# Fitting a nanobody to the loops and helix of a BrnT family toxin

How does a binder satisfy exposed backbone, cover greasy rings and accommodate charged side chains, all on one patch of protein? That is the problem posed by this site on a BrnT family toxin from Synechococcales, where proline-containing loops lie beside a helix bearing tryptophan and glutamate. Every structure and binding effect described here comes from computation, not measurement.

Target sequence: MQDLEFEWDERKSNQVFEERCFDFGFAAEAFLDPQAVHPPGSRSYVGEDRFRLYGQARGRLLIVVYTRREGRIRIITAWKANSRDVQTHARWILAEGNIKPGLDPL

Starting nanobody (VHH): QVQLVESGGGLVRTGGSLRLSCAASGSLSSGDYFKWYRQAPGLQREWIATILGRSFVEYASSVEGRFTGSRENEETVYLYLNNLEPEDTAVYYCEVVINRVGLSYWGQGTQVTVSS

Backbone model:
């Protein structure tokens, strides 16, 4: 993995900090998790695809919604994993080494 | 680095069928997934399907029931286009997303033309 360059809307980061007790600087650390996975998110938005990272930052599993712009990662929002997010993370980690493809338990 | 090649496009009559294929030139894993898109002249690219596994596929409502995606192996996917109509005329693109790193690669597309 090459050097990662991040950007975000600072007001949105501050809002997340006040609501969720972490900011986007903290969320960016999840991109360095060697167990991170990037499963498909919801439907594409008009004009730009968004991705979801499932990765740990300092022992806390986060979901980070981002786009890629001109070689930079633009963080849109992030939250702590709920129980479904934990299951998604586990399923997509398992998909890497399994002869069965894709989503659901392999 | 991964290169994708789409193929299988062509000219077909209304009501006809085609099979598109997308082949990757590098090693992939089963956790890497493919998406199909299409782009008609003058329109924005439209997501059509995401192929998550051998038979697990999500479809856009515009094509559900008519198009079927499948994955033959880690590097090759198909899109079966059935009951084609002139509005399905477009360049069809595939994209592969590398699950572990969140990068994607695109093919150059294959033209599908549906005549009346």

Numbering runs sequentially along each chain, with no antibody scheme. At the start, the binder's CDR1 meets the target helix at Trp92, Ala95 and Glu96, CDR2 covers target Pro40, and CDR3 follows the target's Pro34 to His38 stretch and reaches its Arg68. All changes are in the binder, and each design is built on and compared with the best design so far.

## Design 1

The combination p.Glu95Ile + p.Arg100Phe + p.Gly102Asn is expected to reduce affinity and is dropped. All three lie in CDR3. Removing Glu95 should relieve repulsion from target Asp49, but phenylalanine lacks the polar side chain of Arg100, which hydrogen-bonds to the target's Pro34 backbone. Asparagine also crowds a position whose backbone bonds to target Arg68. The variant has no reliable placement, so blame cannot be divided.

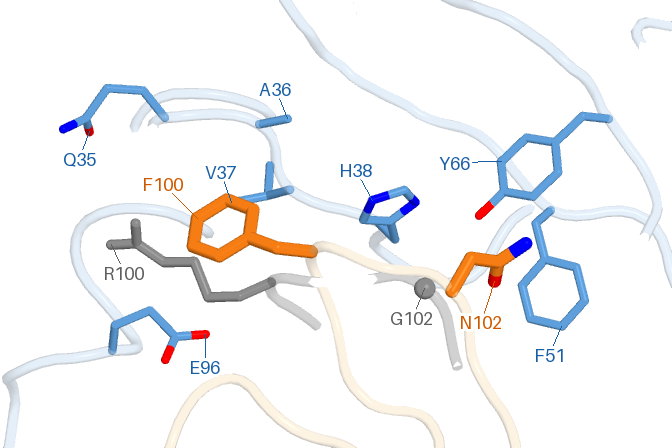
The changes p.Arg100Phe and p.Gly102Asn, laid onto the earlier pose near target His38, Tyr66 and Glu96, with old side chains gray, new ones orange and target residues blue. Here and below, any dashes link polar atoms that lie close in one sampled model; only those that persist from model to model count as bonds in the text.

## Design 2

With p.Arg54Leu + p.Gly102Ala, affinity is again expected to fall, so the starting design stays. Arg54 in CDR2 has no consistent target contact here, whereas Gly102 hydrogen-bonds to target Arg68 through its backbone. Even a methyl group may hinder that approach, though the binding mode is uncertain and the leucine could contribute.

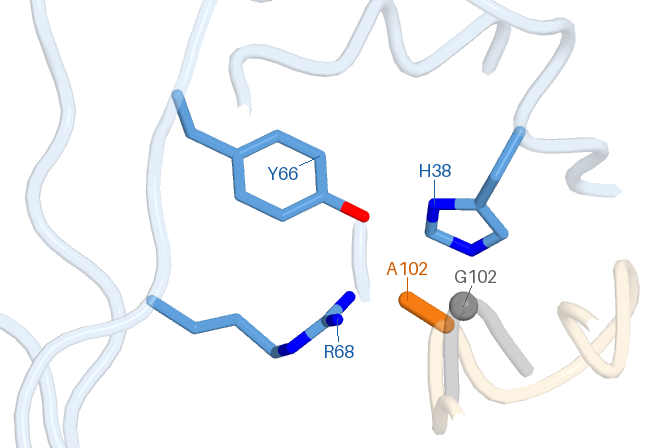
The change p.Gly102Ala near target His38, Tyr66 and Arg68.

## Design 3

On its own, p.Gly31Gln is expected to reduce affinity and is not kept. Gly31 in CDR1 makes a backbone-to-backbone hydrogen bond with target Ala95. Glutamine has the same backbone groups, so the likely trouble is its bulk or narrower range of backbone angles. No dependable complex emerges to confirm this.

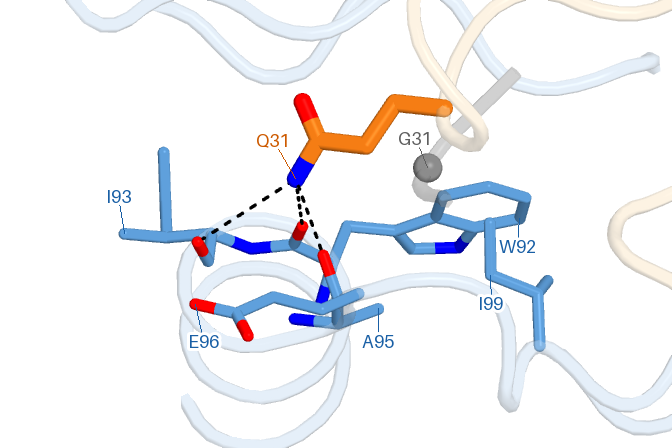
The change p.Gly31Gln beside target Trp92, Ala95 and Glu96.

## Design 4

Lower affinity is expected from p.Glu95Pro + p.Val97Ser + p.Arg100Tyr, which is set aside. Proline removes the charge near target Asp49 but may distort the base of CDR3. Serine gives up the nonpolar surface that Val97 presents to target Phe51, and tyrosine replaces the arginine that reaches the target's Pro34 backbone. With the pose unresolved, any of these could be responsible.

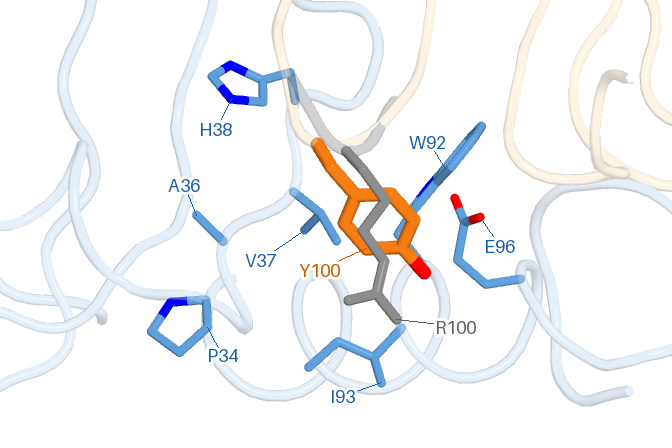
The change p.Arg100Tyr, laid onto the earlier pose near target Pro34, Val37 and Glu96.

## Design 5

The combination p.Leu52Ala + p.Phe56Tyr + p.Val101Thr is expected to enhance affinity, and it becomes the best design so far. In CDR2, Leu52 rests against target Pro40 and Trp92, while alanine only grazes them. Phe56 brushes target Leu103, but tyrosine finds no lasting partner. In CDR3, the backbone hydrogen bond at position 101 moves from target Arg68 to His38. These contacts do not explain the gain, and no single change can claim it.

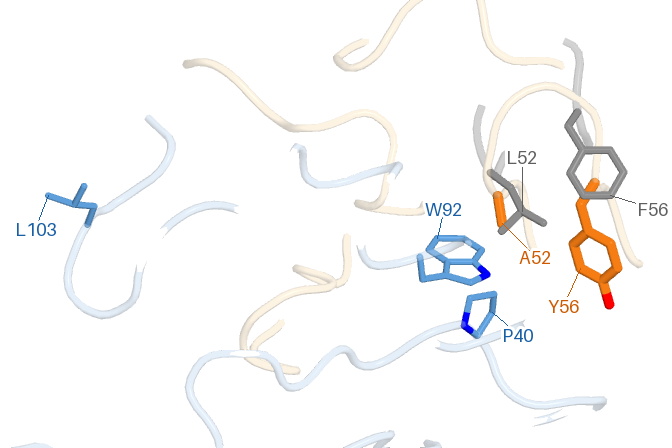
The changes p.Leu52Ala and p.Phe56Tyr with target Pro40, Trp92 and Leu103.

## Design 6

A large loss of affinity is expected for p.Thr101Ser + p.Gly102Trp, and neither change is kept. Thr101 and Gly102 use their backbones to bond to target His38 and Arg68, respectively. Serine is a modest trim, so forcing an indole into glycine's place seems the likelier cause, but the variant gives no trustworthy pose to inspect.

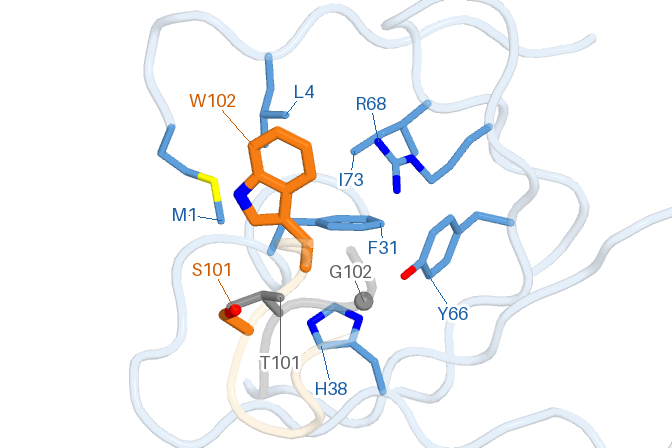
The changes p.Thr101Ser and p.Gly102Trp near target His38, Tyr66 and Arg68.

## Design 7

The single change p.Ser30Gly is expected to leave affinity about the same, so design 5 stays. Ser30 in CDR1 hydrogen-bonds to the target's Ala95 backbone, while glycine bonds backbone to backbone with both Ala95 and Gly97. Binder Gly31 regains its bond to target Ala95, and framework Arg71 and Glu74 meet target Ile99 and Asn98. Binder Tyr37 loses touch with target Asp49. The added contacts bring no clear net benefit.

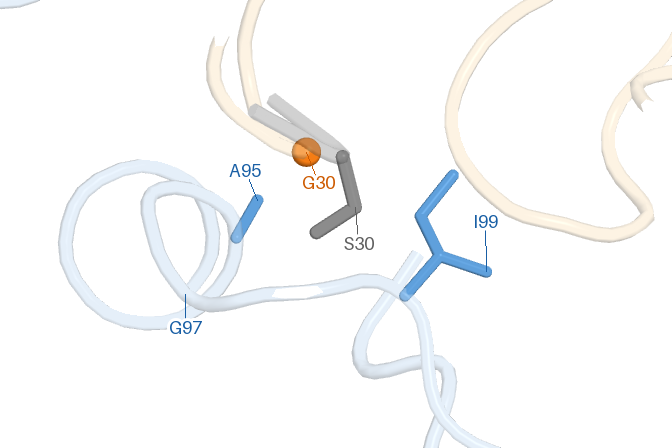
The change p.Ser30Gly beside target Ala95, Gly97 and Ile99.

## Design 8

Together, p.Leu28Met + p.Gly102Leu are expected to reduce affinity sharply and are discarded. Leu28 in CDR1 has no regular target partner, although it could help shape its loop. Suspicion falls mainly on leucine obstructing the backbone bond from position 102 to target Arg68. That is an inference, since the complex cannot be placed reliably.

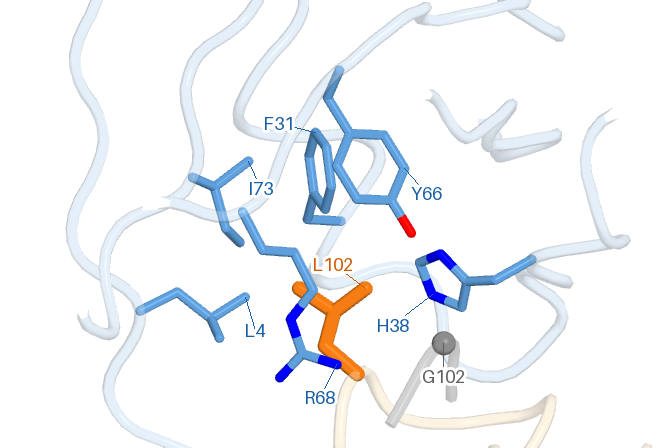
The change p.Gly102Leu near target Phe31, His38, Tyr66 and Arg68.

## Design 9

For p.Tyr33Val, affinity is expected to drop steeply, and the tyrosine stays. This CDR1 residue lays its ring against target Pro39, Pro40 and Trp92 and hydrogen-bonds to the target's His38 backbone. Valine is nonpolar but short, with no hydroxyl. It probably fails at both jobs, and no convincing binding mode remains.

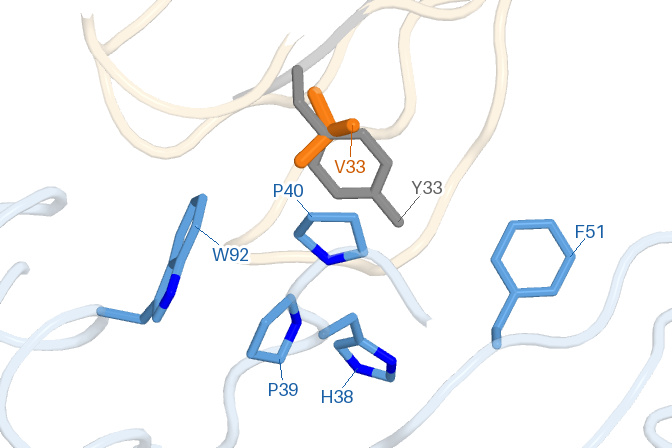
The change p.Tyr33Val, laid onto the earlier pose near target His38, Pro39, Pro40 and Trp92.

## Design 10

The pair p.Ser29Tyr + p.Ala52Ser is expected to reduce affinity, leaving design 5 in place. Ser29 in CDR1 sits against target Glu96, where a phenol ring may be too large. Ala52 lightly contacts target Pro40 and Trp92, nonpolar neighbors that offer a hydroxyl little. The pose is uncertain, and the two effects cannot be separated.

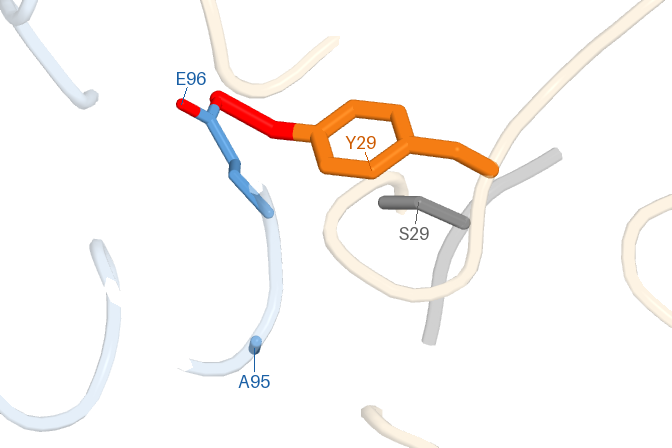
The change p.Ser29Tyr near target Ala95 and Glu96.

## Design 11

Enhanced affinity is expected from p.Ser30Gly + p.Thr101Val, making this the best design so far. Gly30 again bonds to the backbones of target Ala95 and Gly97, and binder Gly31 to target Ala95. Binder Arg54 now lies against target Ile99 and Asp104. The restored Val101 loses threonine's backbone bond to target His38 and only skims His38 and Arg68. Since Gly30 alone is neutral in design 7, valine appears to make the difference, at least alongside glycine, though its own contacts do not show why.

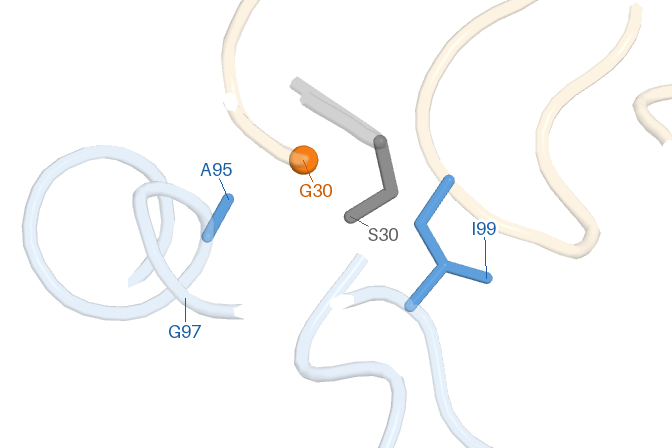
The change p.Ser30Gly with target Ala95, Gly97 and Ile99.

## Design 12

Trimming CDR2 with p.Ala52Gly is expected to reduce affinity, so alanine is retained. Ala52 makes glancing contact with target Trp92 and Leu106, and glycine keeps only the former. Binder Tyr56 gains contact with target Pro40 and Trp92, but Gly30 loses its bond to target Gly97, and framework Arg71 and Glu74 leave target Ile99 and Asn98. The methyl group may help hold the binder in register.

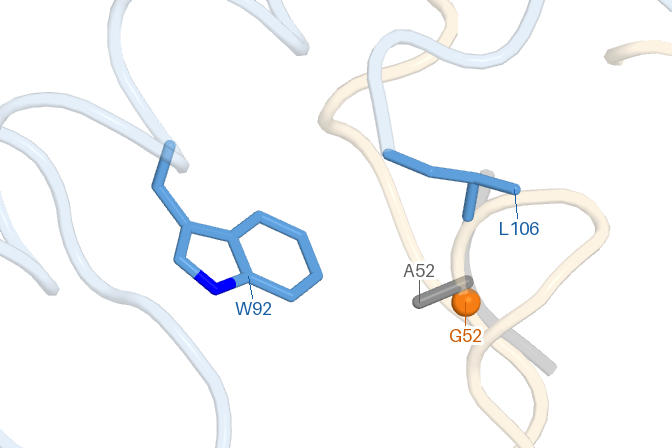
The change p.Ala52Gly near target Trp92 and Leu106.

## Design 13

Affinity is expected to fall greatly with p.Ser29Ala, which is rejected. In the best design so far, Ser29 both touches and hydrogen-bonds to target Glu96. Alanine removes only the hydroxyl, yet the complex no longer settles into a credible pose. This is good evidence that the target's carboxylate favors a hydrogen-bond donor here.

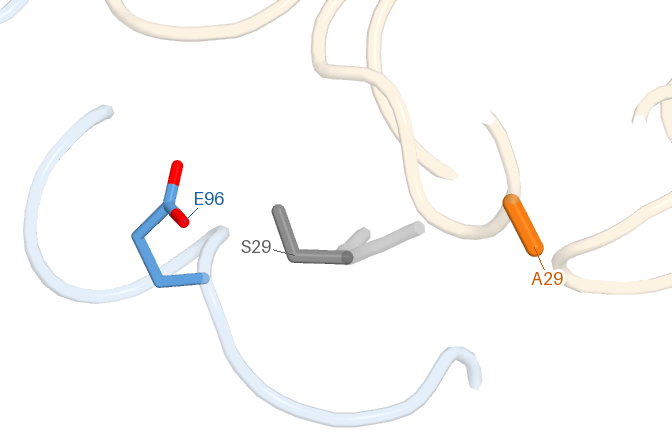
The change p.Ser29Ala, laid onto the earlier pose beside target Glu96.

## Design 14

The CDR1 pair p.Ser29Pro + p.Lys35Ile is expected to reduce affinity severely and is not carried forward. Proline cannot donate serine's hydrogen bond to target Glu96, and it constrains the loop. Isoleucine removes a positive charge at the fringe of target Asp49 and Phe51. No clear pose results, but design 13 suggests that losing the hydroxyl could suffice.

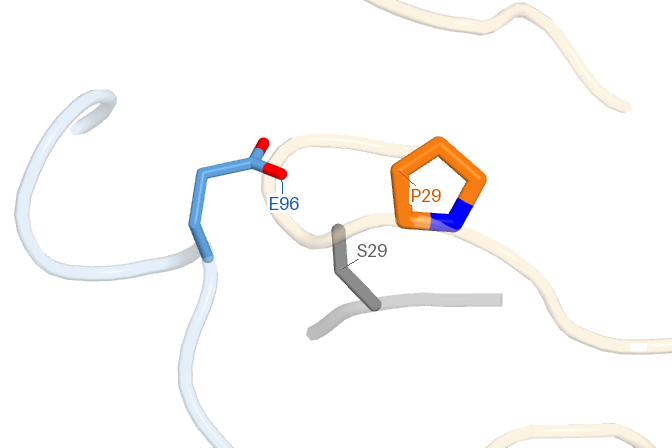
The change p.Ser29Pro, laid onto the earlier pose beside target Glu96.

## Design 15

With p.Thr50Ser + p.Gly102Asn, much lower affinity is expected, and design 11 stays. Thr50 in CDR2 rests on target Pro40, and serine has a methyl group less to offer that ring. Asparagine adds bulk where the Gly102 backbone meets target Arg68. Either could explain the loss, as the variant's placement is unreliable.

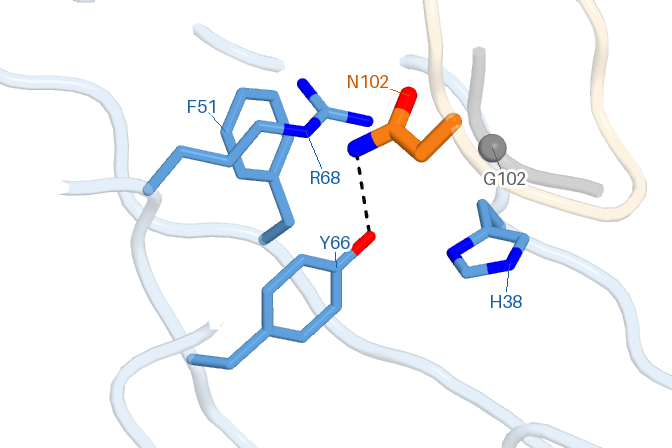
The change p.Gly102Asn near target His38, Phe51, Tyr66 and Arg68.

## Design 16

The conservative change p.Arg54Lys is expected to enhance affinity and gives a new best design so far. Arg54 contacts target Ile99, Pro101 and Asp104, with a backbone hydrogen bond to Asp104. Lysine keeps the Ile99 and Asp104 contacts but loses the rest. Elsewhere, binder Leu103 settles against target Arg68, while binder Asn99 loses packing against target Trp92. A slimmer cation may fit better beside the aspartate, though the contacts alone do not establish that.

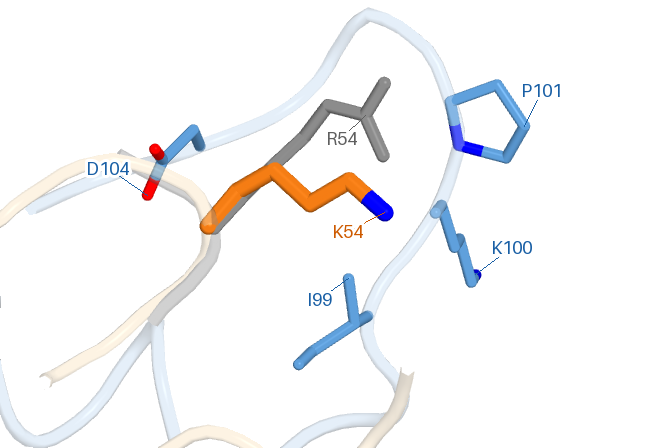
The change p.Arg54Lys with target Ile99, Pro101 and Asp104.

## Design 17

A steep decline in affinity is expected for p.Gly53Asn + p.Arg100Tyr, so both are dropped. Gly53 in CDR2 lies just within reach of target Ile99, Asp104 and Leu106, perhaps leaving little room for asparagine. Arg100 bonds to the target's Pro34 backbone and lies against its Glu96, whose charge tyrosine cannot complement. Without a firm pose, both explanations remain tentative.

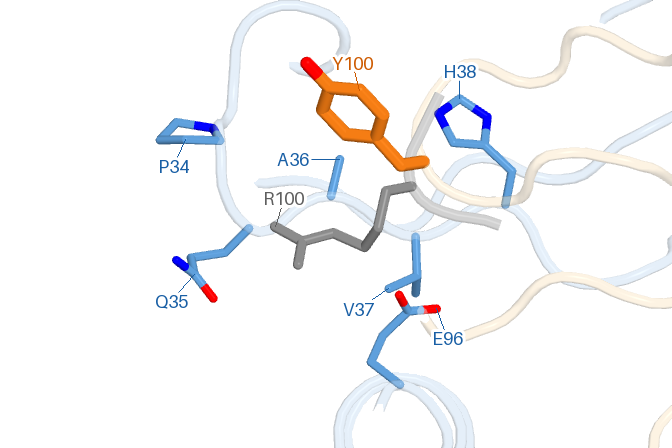
The change p.Arg100Tyr, laid onto the earlier pose near target Pro34, His38 and Glu96.

## Design 18

The pair p.Tyr33Asp + p.Asn99Gln is expected to reduce affinity greatly, and design 16 stands. Aspartate puts a charge where the Tyr33 ring covers target Pro39, Pro40 and Trp92. Binder Asn99 in CDR3 touches target Val37 and hydrogen-bonds to target Glu96 and the backbones of His38 and Trp92, a network that a longer amide may miss. The binding mode is unresolved, and losing tyrosine alone could account for the result.

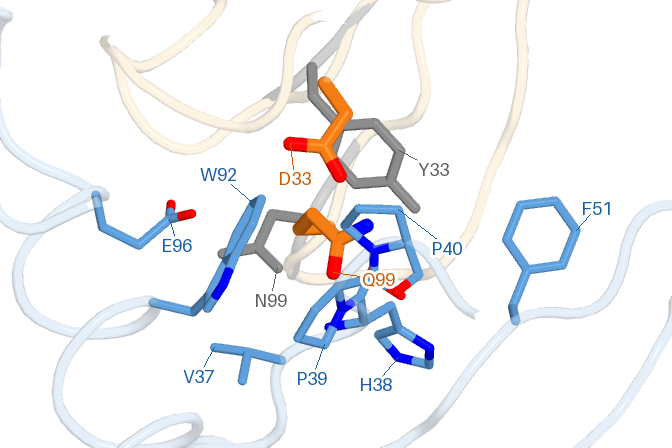
The changes p.Tyr33Asp and p.Asn99Gln, laid onto the earlier pose near target His38, Pro40, Trp92 and Glu96.

## The best design and what this target wants

Design 16 is the best overall, differing from the start by p.Ser30Gly + p.Leu52Ala + p.Arg54Lys + p.Phe56Tyr. It is expected to have much higher affinity, although its modelled interface is only moderately certain.

Final nanobody: QVQLVESGGGLVRTGGSLRLSCAASGSLSGGDYFKWYRQAPGLQREWIATIAGKSYVEYASSVEGRFTGSRENEETVYLYLNNLEPEDTAVYYCEVVINRVGLSYWGQGTQVTVSS

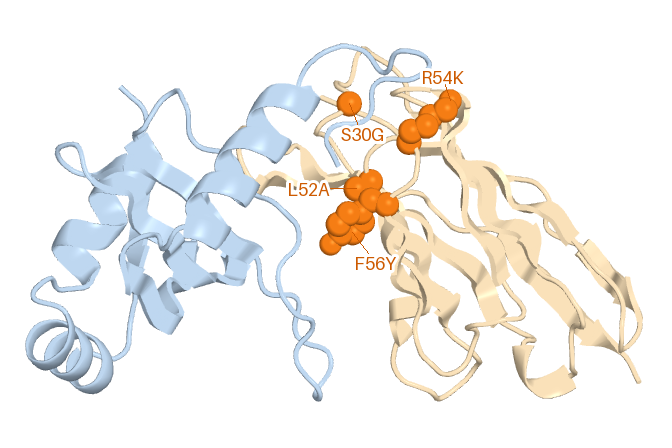
The whole final complex, with the target pale blue, the binder pale orange and side chains that differ from the start as orange spheres.

In CDR1, the predictions favor a small hydrogen-bond donor, Ser29, facing target Glu96, and the aromatic Tyr33 spanning the target's Pro39, Pro40 and Trp92. Gly31 lets the backbone approach target Ala95, and Gly30 joins it there, though it brings no gain alone.

In CDR2, they favor alanine over glycine at position 52 beside target Trp92, and lysine over arginine at 54 beside target Ile99 and Asp104. Thr50 and Tyr56 cover target Pro40 and Leu106, but neither is tested alone.

In CDR3, the favored design keeps Val97 against target Phe51, the short amide of Asn99 bonded to target His38 and Glu96, and cationic Arg100 reaching the target's Pro34 backbone. The backbones of Val101 and Gly102 meet target Arg68. Every design that adds a side chain at 102 or an aromatic ring at 100 fares worse, although always with other changes present.

The predictions therefore argue against crowding the binder's glycines at 31 and 102, removing the Ser29 hydroxyl, or replacing Tyr33 with something short. They favor close backbone contact, precisely placed polar groups and an aromatic ring over the target's prolines.